# Designing a minibinder for a BolA family transcriptional regulator

## What does this site ask of a binder?

The target is a BolA family transcriptional regulator from Pseudomonadota, possibly one domain of the whole protein. The chosen site mixes two kinds of chemistry. Exposed strands offer nonpolar side chains and open backbone groups, while a neighbouring helix presents positive charge, neutral amides and an aromatic ring. A binder has to cover the greasy parts without leaving the polar ones unsatisfied.

Nothing here was tested at the bench: structures and effects on binding alike are computed by a model.

The target's sequence: MMDQDVIKNAIIAAVPDAEVTILDPMNDGVHLQCVVIAPSLEQYSRVERQKLVNNSIKQYFDSGELHALGIKIKTK

The starting minibinder, 79 residues long: QDEWDVYFNVATLRHARRHIRVVLAILRSHGGIEESEVEIYLEGGKIHVNVGTSPEVVLELLKAIKRLKEEDAAEEAAQ

Co-folded model of the target and the binder:
């Protein structure tokens, strides 16, 4: 089971002004949803924002600790 | 826009094809797909999939992906 704080901290390391909320609607620790609120991402396109966040946690997909992630990004 | 993305990856082309077909079927049932909302790419020996979708579809996609990965694991264990 993946510690949600690890995911949150990885995103914040990549996007320091992010407020991150992690949800586990299936209670399985590997199919998660997250909401990222970060004004600094306003400078990036929608696609760039998604890739920046996905890349911050890519190692957990590579290891199999995460299987899928739903992501919502807001800039305000 | 209240859009979500769902990201996952798959190790084999056979499993990826099956996952993508199910994802596309779900998207079509909820009002269709634009090609720009589905991105598929190869990196690090894995097939990566990112799907832009609406908030009411996100959980359905995650449930479908979970079932598909469970089925893949069961196939591998049953040999």
């Amino acid at each position: 089971m993946m510690d949600q704080d690890v995911i949150k901290n990885a995103i914040i390391a990549a996007v320091p002004d992010a407020e991150v909320t992690i949800l586990d609607p299936m209670n399985d620790g590997v199919h998660l949803q997250c909401v990222v609120i970060a004004p600094s991402l306003e400078q990036y396109s929608r696609v760039e924002r998604q890739k920046l966040v996905n890349n911050s946690i890519k190692q957990y997909f590579d290891s199999g600790e995460l299987h899928a992630l739903g992501i919502k990004i807001k800039t305000k | 826009q209240d859009e979500w993305d769902v990201y996952f990856n798959v190790a084999t082309l056979r499993h990826a094809r099956r996952h993508i077909r199910v994802v596309l079927a779900i998207l079509r049932s909820h009002g269709g797909i634009e090609e720009s909302e589905v991105e598929i790419y190869l990196e690090g020996g894995k097939i990566h999939v990112n799907v832009g979708t609406s908030p009411e579809v996100v959980l359905e996609l995650l449930k479908a992906i979970k079932r598909l990965k469970e089925e893949d694991a069961a196939e591998e264990a049953a040999q």

Where do the two proteins meet? On the target, the strand from Ala68 to Lys72 runs beside the strand holding His31, Gln33 and Val35. The helix contributes Arg46, Gln50, Asn54, Lys58 and Phe61, and a loop adds Met26 and Asp28. The binder sets its first strand along target residues Leu69 and Ile71, pairing backbone to backbone, and lays its second helix over Met26, His31 and Ala68. Each variant below is compared with the reference, meaning the best design so far.

## Aspartate at 4, tryptophan at 6, valine at 9

What happens when the binder's first strand takes three substitutions at once: aspartate in place of Trp4, tryptophan in place of Val6 and valine in place of Asn9?

Predicted binding is much weaker, and the starting design remains the reference. Trp4 had packed on the target's Gln33, Val35, Gly70, Ile71 and Lys72; Asp4 only grazes Lys72. Trp6 does pack on Gly70, Ile71 and Lys72, but the whole pose shifts, and the binder's Asp2 and Glu3 lose their salt bridges with target Lys72 and Arg46. A likely reason is that a small charged side chain cannot replace a broad aromatic one over this surface, though the three substitutions cannot be separated.

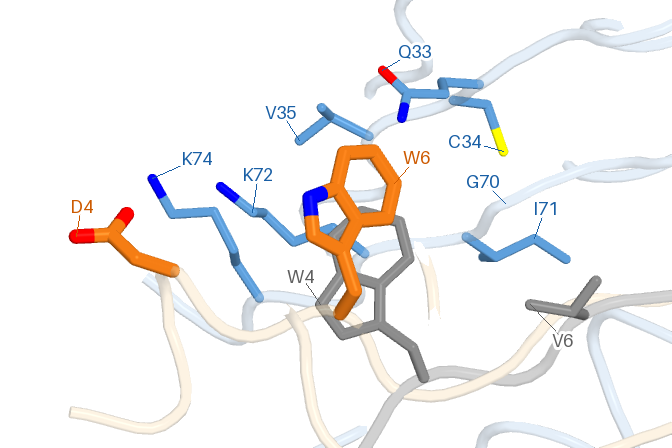
Aspartate in place of Trp4 and tryptophan in place of Val6, with the old side chains in gray, the new ones in orange and target residues including Gln33, Gly70, Ile71 and Lys72 in blue. Each close-up shows one of several predicted models, with close polar atoms joined by dashes; a bond that most other predictions lack is treated as absent in the text.

## Methionine at 3, isoleucine at 8, arginine at 66

Can the binder trade charge for grease at one strand position, an aromatic for an aliphatic at another, and one positive side chain for another on helix 2? This variant has methionine in place of Glu3, isoleucine in place of Phe8 and arginine in place of Lys66.

It is much less likely to bind, by the model, so none of the three is kept. Met3 packs on target Arg46 but cannot form the salt bridge that Glu3 made. Ile8 makes only marginal contact with His67 and Ala68, where Phe8 had packed firmly on Ala68. Arg66 reproduces the contacts of Lys66 with Met26, His31 and Asp28. The losses therefore seem to lie on the strand, but the test does not say how they divide.

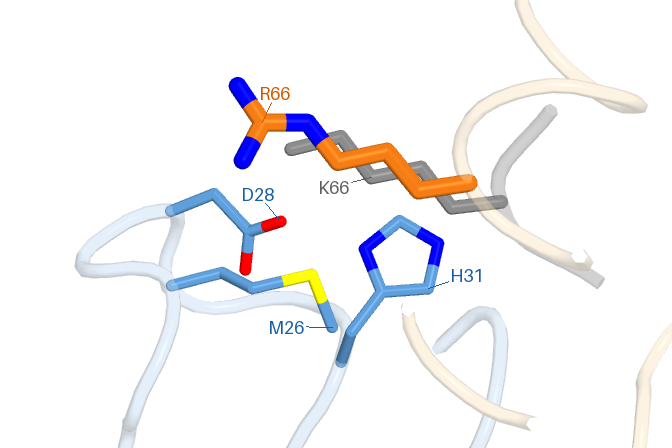
Arginine in place of Lys66, shown with target residues Met26, Asp28 and His31.

## Valine at 7

Does the middle of the binder's first strand need a large aromatic ring? Here valine stands in place of Tyr7, whose side chain faces the target's helix.

The substitution is expected to enhance affinity, and Val7 is carried forward. Tyr7 had packed on target Asn54 and Phe61; Val7 keeps the Phe61 contact and the backbone pairing with Leu69. The binder's neighbouring Asp5 now hydrogen-bonds to Asn54, giving up its links to Arg46 and Gln50. One plausible reading is that a smaller side chain leaves room for polar contacts at Asn54.

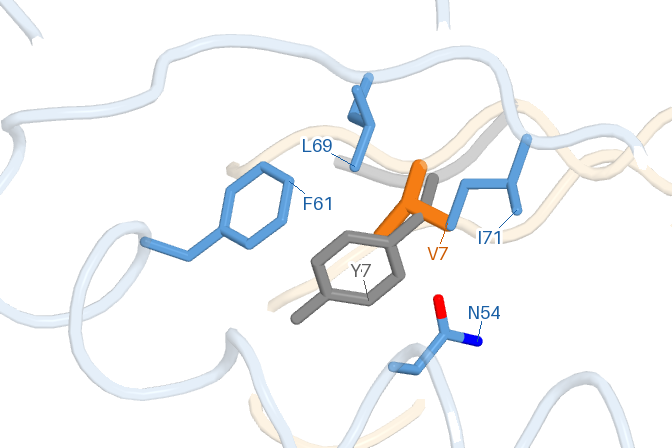
Valine in place of Tyr7, shown with target residues Asn54, Phe61, Leu69 and Ile71.

## Leucine at 48

Would a nonpolar side chain serve better at the edge of the interface? Leucine goes in place of His48, on the binder's third strand, close to the target's helix.

Predicted binding is sharply reduced, and His48 stays. Both histidine and leucine touch target Asn54 only lightly. Asp5 swaps its hydrogen bond with Asn54 for renewed links to Arg46 and Gln50. These modest changes do not explain so large a drop.

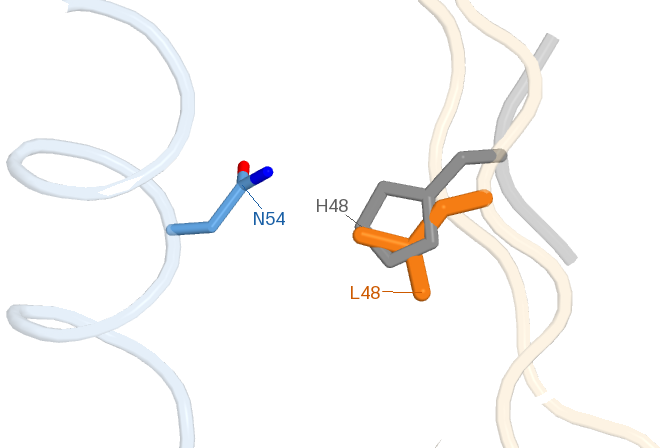
Leucine in place of His48, shown with target residue Asn54.

## Serine at 2

How much does the negative charge near the binder's start matter? Serine takes the place of Asp2, in the loop before the first strand.

Predicted binding is essentially unchanged, and the reference keeps Asp2. That aspartate packs on target Lys72 and forms a salt bridge with it; Ser2 merely brushes Arg46. Elsewhere, Glu3 loses its salt bridge with Arg46 while Asp5 gains one, and Trp4 picks up packing on Cys34 and Val35. These exchanges may offset one another, which would fit the level result.

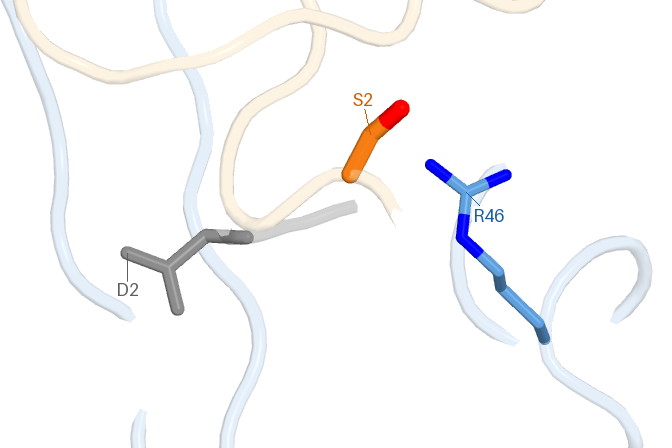
Serine in place of Asp2, shown with target residue Arg46.

## Tyrosine at 69

Could an aromatic ring make more of the target's His67? Tyrosine is placed where Lys69 was, near the end of the binder's second helix.

The variant is less likely to bind, by the model, and Lys69 is retained. Tyr69 does pack on His67, which the lysine had only grazed, and the binder's Glu43 gains a salt bridge with target Lys58. Against that, Asp5 loses its hydrogen bond to Asn54 and the binder's Lys46 no longer packs on Phe61. Better local contact evidently does not settle the matter, and the cause of the decline remains uncertain.

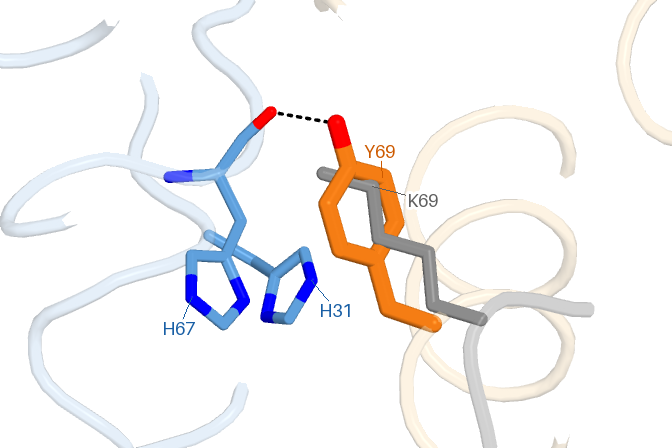
Tyrosine in place of Lys69, shown with target residues His31 and His67.

## Asparagine at 5

Is a charge needed opposite the target's amide side chains? Asparagine replaces Asp5 on the first strand, a substitution that keeps nearly the same shape but removes the negative charge.

Predicted binding is improved, and Asn5 joins Val7 in the reference. The listed contacts are the same before and after: packing on target Gln50, a hydrogen bond to Asn54 and backbone pairing with Ile71. Since the contacts match, the gain may come from the neutral amide, which can satisfy other neutral amides without burying a charge.

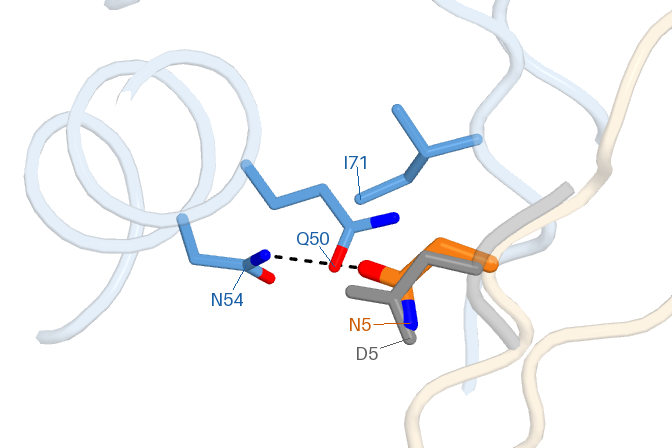
Asparagine in place of Asp5, shown with target residues Gln50, Asn54 and Ile71.

## Glutamine at 69

If position 69 on helix 2 is polar but uncharged, does anything change? This variant carries glutamine in place of Lys69.

By the model, affinity is expected to stay about level, so the lysine remains. Lys69 packs on target His67, whereas Gln69 hydrogen-bonds to His31 and to the backbone of His67. Those new bonds come with losses elsewhere: Trp4 no longer packs on Gln33, the backbone of Pro55 drops its hydrogen bond to Gln33, and Leu59 leaves Met26. Gains and losses may roughly cancel.

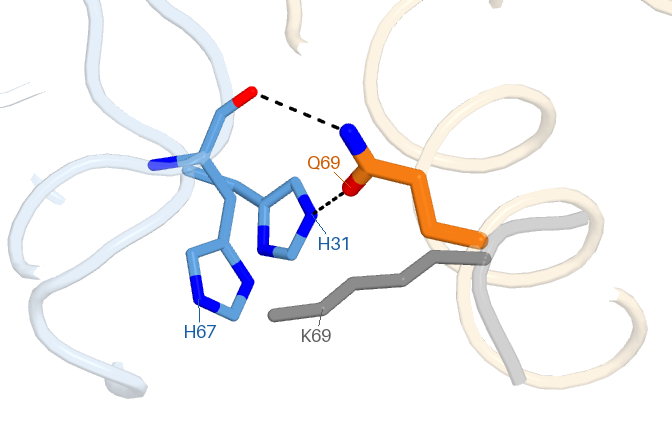
Glutamine in place of Lys69, shown with target residues His31 and His67.

## Leucine at 3, proline at 9, aspartate at 32

Can the first strand give up polar contacts at both ends? Leucine goes in place of Glu3 and proline in place of Asn9, while aspartate replaces Gly32 in a loop away from the target.

Together they are expected to enhance affinity, and all three enter the reference. Leu3 still packs on target Arg46 but lacks the salt bridge of Glu3. Pro9 packs on Phe61, though the hydrogen bonds of Asn9 to the backbone of Phe61 and Leu66, and its backbone pairing with His67, are gone. Asp32, like Gly32, makes no steady contact with the target. The contact list shows mostly losses, so it does not account for the improvement, and the credit cannot be assigned to any one substitution.

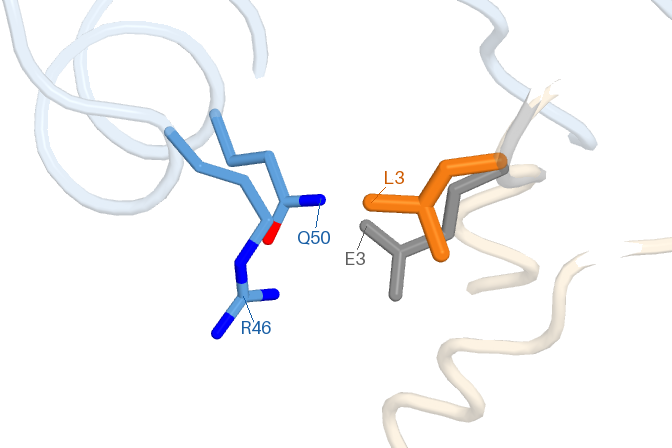
Leucine in place of Glu3, shown with target residues Arg46 and Gln50.

## Leucine at 2, valine at 48, methionine at 62

Does more nonpolar surface help at three separate places? The variant combines leucine in place of Asp2 in the opening loop, valine in place of His48 on strand 3, and methionine in place of Leu62 on helix 2.

Predicted binding is far weaker, and the reference stands. Leu2 packs on target Gln33, Gly70 and Ile71 instead of pairing with the charge of Lys72. Val48 loses even the faint touch on Asn54, while Met62 still packs on His31 and Ala68. The binder also settles in a different pose, which makes it unsafe to blame any single residue.

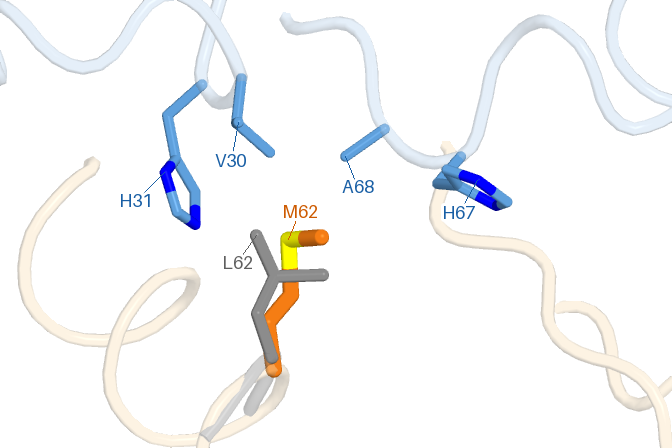
Methionine in place of Leu62, shown with target residues Val30, His31, His67 and Ala68.

## Glutamate at 9

What if the end of the first strand carries a negative charge? Glutamate is put in place of Pro9, beside the target's Phe61.

The model expects this to reduce affinity, and the proline is kept. Both side chains pack on Phe61, but Glu9 also sits close to target Asp62, another negative charge. Repulsion between the two probably contributes, even though the binder's Lys66 gains a salt bridge with Asp28.

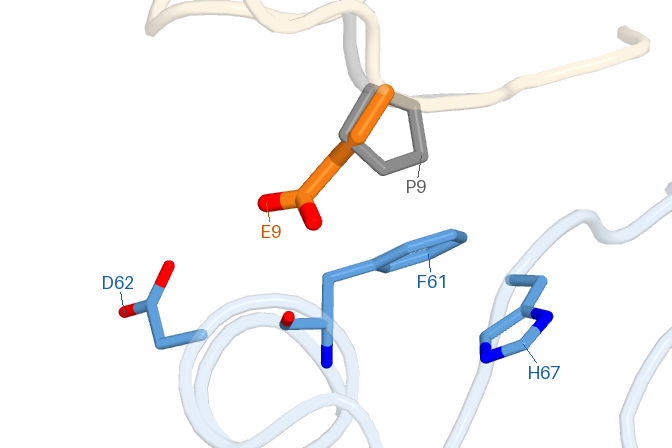
Glutamate in place of Pro9, shown with target residues Phe61, Asp62 and His67.

## Lysine at 3

Can position 3 on the first strand carry a positive charge? Lysine is tried in place of Leu3, near the target's helix.

Predicted binding is weaker, and Leu3 holds its place. The leucine packs on target Arg46; Lys3 spreads into slight touches on Arg46, Ile71, Lys72 and Ile73. With arginine and lysine on the facing surface, a further positive charge is probably unwelcome.

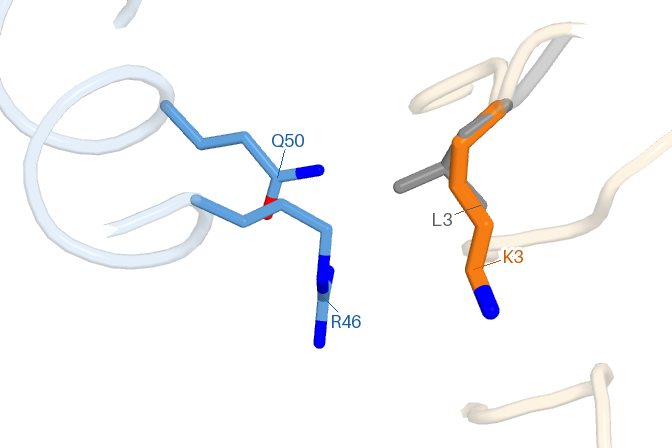
Lysine in place of Leu3, shown with target residues Arg46 and Gln50.

## Serine at 66

Does helix 2 need a long side chain over the target's loop? Serine replaces Lys66 there.

The variant is less likely to bind, by the model, so the lysine stays. Lys66 packs on target Met26 and His31. Ser66 hydrogen-bonds to His31 and still packs on it, but gives up Met26, probably because it is too short to cover both. New packing by Leu62 on Leu69 and by Lys63 on His31 does not make up the difference in the prediction.

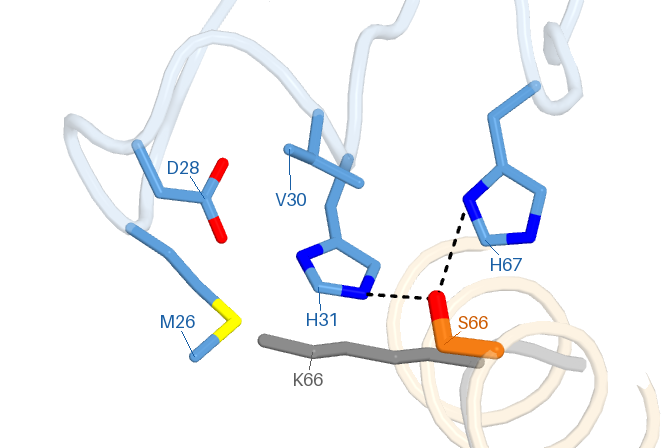
Serine in place of Lys66, shown with target residues Met26, Asp28, Val30, His31 and His67.

## Serine at 9, glutamine at 50, tyrosine at 63

How do three scattered substitutions behave together: serine in place of Pro9 on strand 1, glutamine in place of Asn50 on strand 3 and tyrosine in place of Lys63 on helix 2?

Affinity is expected to fall steeply, and none is adopted. Ser9 makes only faint contact where Pro9 packed on target Phe61. The binder's Asn50 had hydrogen-bonded to the target's Gln50; its replacement just skims Arg46. Tyr63 packs on Met26 much as Lys63 did. Further losses include the hydrogen bond from Asn5 to Asn54 and the salt bridge between Glu39 and Arg46. Fewer polar and nonpolar contacts fit the weaker prediction, but no one substitution can be singled out.

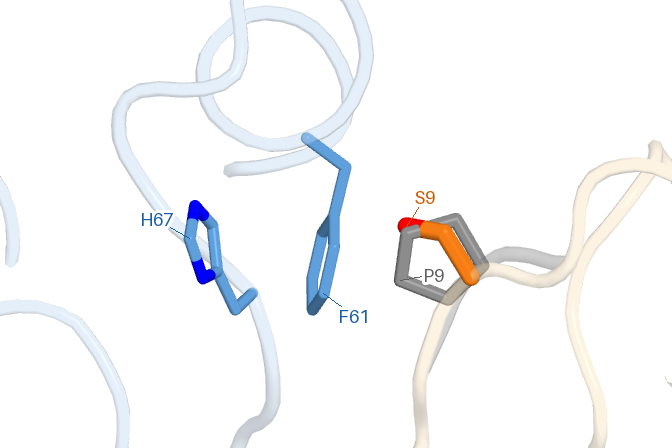
Serine in place of Pro9, shown with target residues Phe61 and His67.

## Proline at 7

Can the middle of the pairing strand accept a proline? It goes in place of Val7, between Asn5 and Pro9.

Predicted binding is much reduced, and Val7 remains. Valine packs on target Phe61 and pairs backbone to backbone with Leu69; Pro7 only skirts Asn54, Phe61 and Leu69. Nearby, Phe8 loses Ala68 and Pro9 loses Phe61. The likely reason is that proline lacks the backbone hydrogen that strand pairing commonly uses.

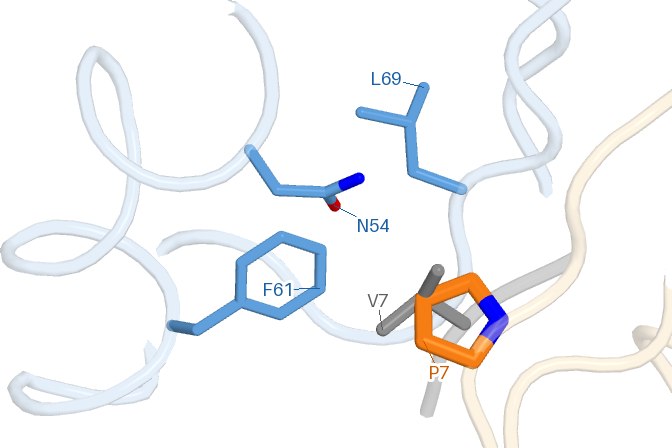
Proline in place of Val7, shown with target residues Asn54, Phe61 and Leu69.

## Phenylalanine at 50, asparagine at 55, arginine at 69

Would an aromatic on strand 3, paired with two polar substitutions on helix 2, suit the site? Phenylalanine stands in place of Asn50, asparagine in place of Pro55 and arginine in place of Lys69.

The combination is expected to reduce affinity, leaving the reference as it was. Phe50 packs on the target's Gln50 but cannot keep the hydrogen bond that Asn50 made. Asn55 retains the backbone hydrogen bond to Gln33, and Arg69 adds a hydrogen bond to His67 while still packing on it. Asn5 loses Asn54, and Glu39 loses Arg46. Lost polar contacts near the target's helix may explain the decline, although the three substitutions are not separated.

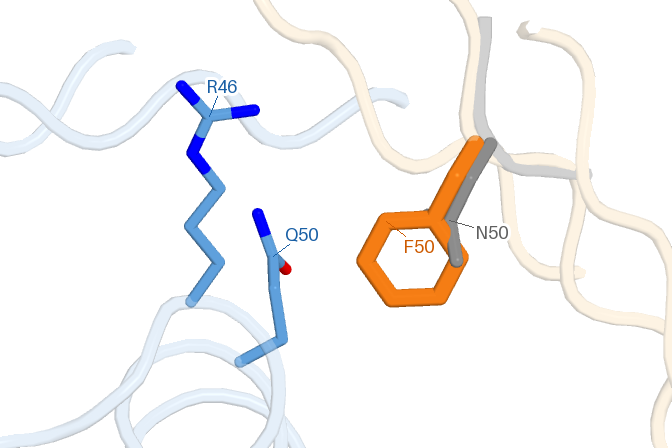
Phenylalanine in place of Asn50, shown with target residues Arg46 and Gln50.

## Leucine at 8

Is an aromatic ring important at position 8, or would another nonpolar side chain do? Leucine is tested in place of Phe8 on the first strand.

Predicted binding is weaker, and the phenylalanine stays. Phe8 packs on target Ala68, while Leu8 only lightly meets His67 and Ala68. Lys69 also loses its packing on His67. The smaller side chain probably covers this patch less well.

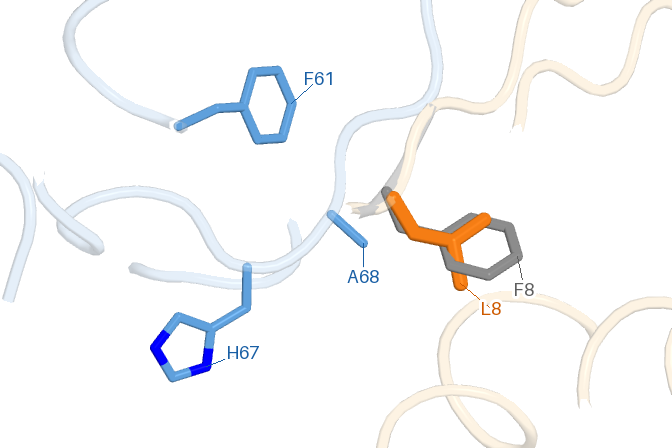
Leucine in place of Phe8, shown with target residues Phe61, His67 and Ala68.

## Lysine at 48

And if His48, on strand 3, gives way to a positive charge? Lysine takes its place.

The variant is much less likely to bind, by the model, and His48 is kept. The histidine touches target Asn54 only lightly, and the model cannot place the lysine variant on the target with any confidence. Without a dependable pose, contacts cannot explain the drop.

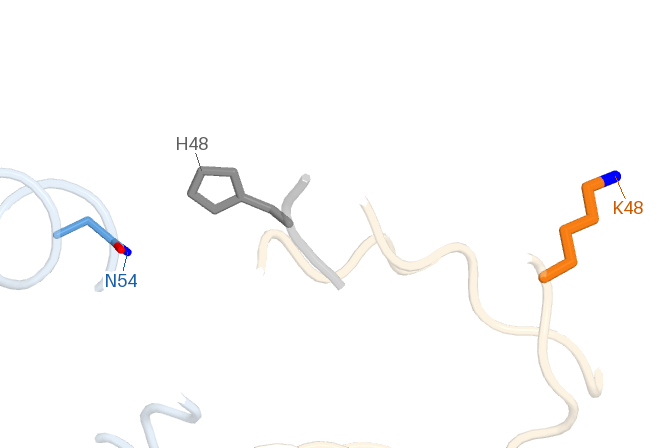
Lysine in place of His48, laid onto the earlier design's pose and shown with target residue Asn54.

## Which design comes out ahead?

The best design is the reference that carries leucine in place of Glu3, asparagine in place of Asp5, valine in place of Tyr7, proline in place of Asn9 and aspartate in place of Gly32. Its predicted binding is much stronger than that of the starting design, and the model is confident of its interface.

The final sequence: QDLWNVVFPVATLRHARRHIRVVLAILRSHGDIEESEVEIYLEGGKIHVNVGTSPEVVLELLKAIKRLKEEDAAEEAAQ

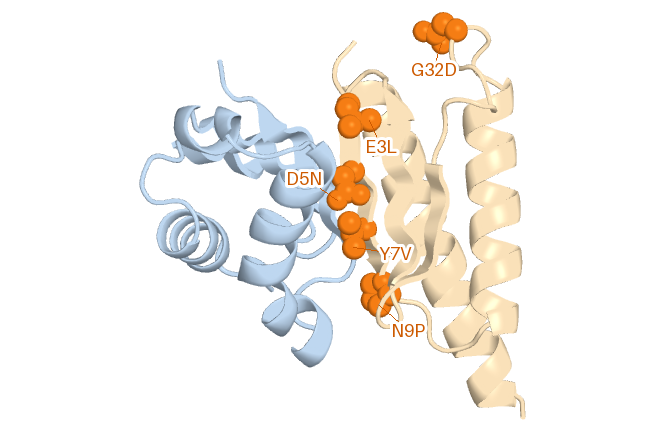
The whole final complex, with the target in pale blue, the binder in pale orange and the side chains that differ from the start as orange spheres.

## What does this target want from a binder?

Above all, the predictions favor a well-paired first strand. Asn5 and Val7 pair with target Ile71 and Leu69, and proline at 7 is strongly disfavored. Position 5 favors a neutral amide over a charged aspartate, facing Gln50 and Asn54. Position 7 favors a modest nonpolar side chain against Phe61 over a tyrosine.

Around that core, the model prefers broad aromatic cover. Phe8 over Ala68 does better than leucine, and isoleucine appears only in a poor combination. Trp4 covers Gln33, Gly70, Ile71 and Lys72; its replacement by aspartate was tried only alongside other substitutions, so its own weight is less certain.

At the strand's ends, leucine at 3 is favored over lysine near Arg46, and proline at 9 over glutamate near Asp62. Whether Leu3 and Pro9 each improve on the original Glu3 and Asn9 is unresolved, because they arrived together with Asp32. Asp2 can become serine at little predicted cost.

On helix 2, a long side chain at 66 that reaches both Met26 and His31 is preferred to serine. Position 69 tolerates lysine or glutamine, but tyrosine is disfavored. On strand 3, Asn50 offers a hydrogen bond to the target's Gln50, and both combinations that replace it are predicted to be weaker. His48 is best left alone: leucine and lysine each bring a large predicted loss, for reasons the contacts do not reveal.

What to avoid, then, is added charge beside like charge, proline at the centre of the pairing strand, and the assumption that one more contact means tighter binding. Tyr69 gains packing and Ser66 gains a hydrogen bond, yet both are predicted to weaken the complex.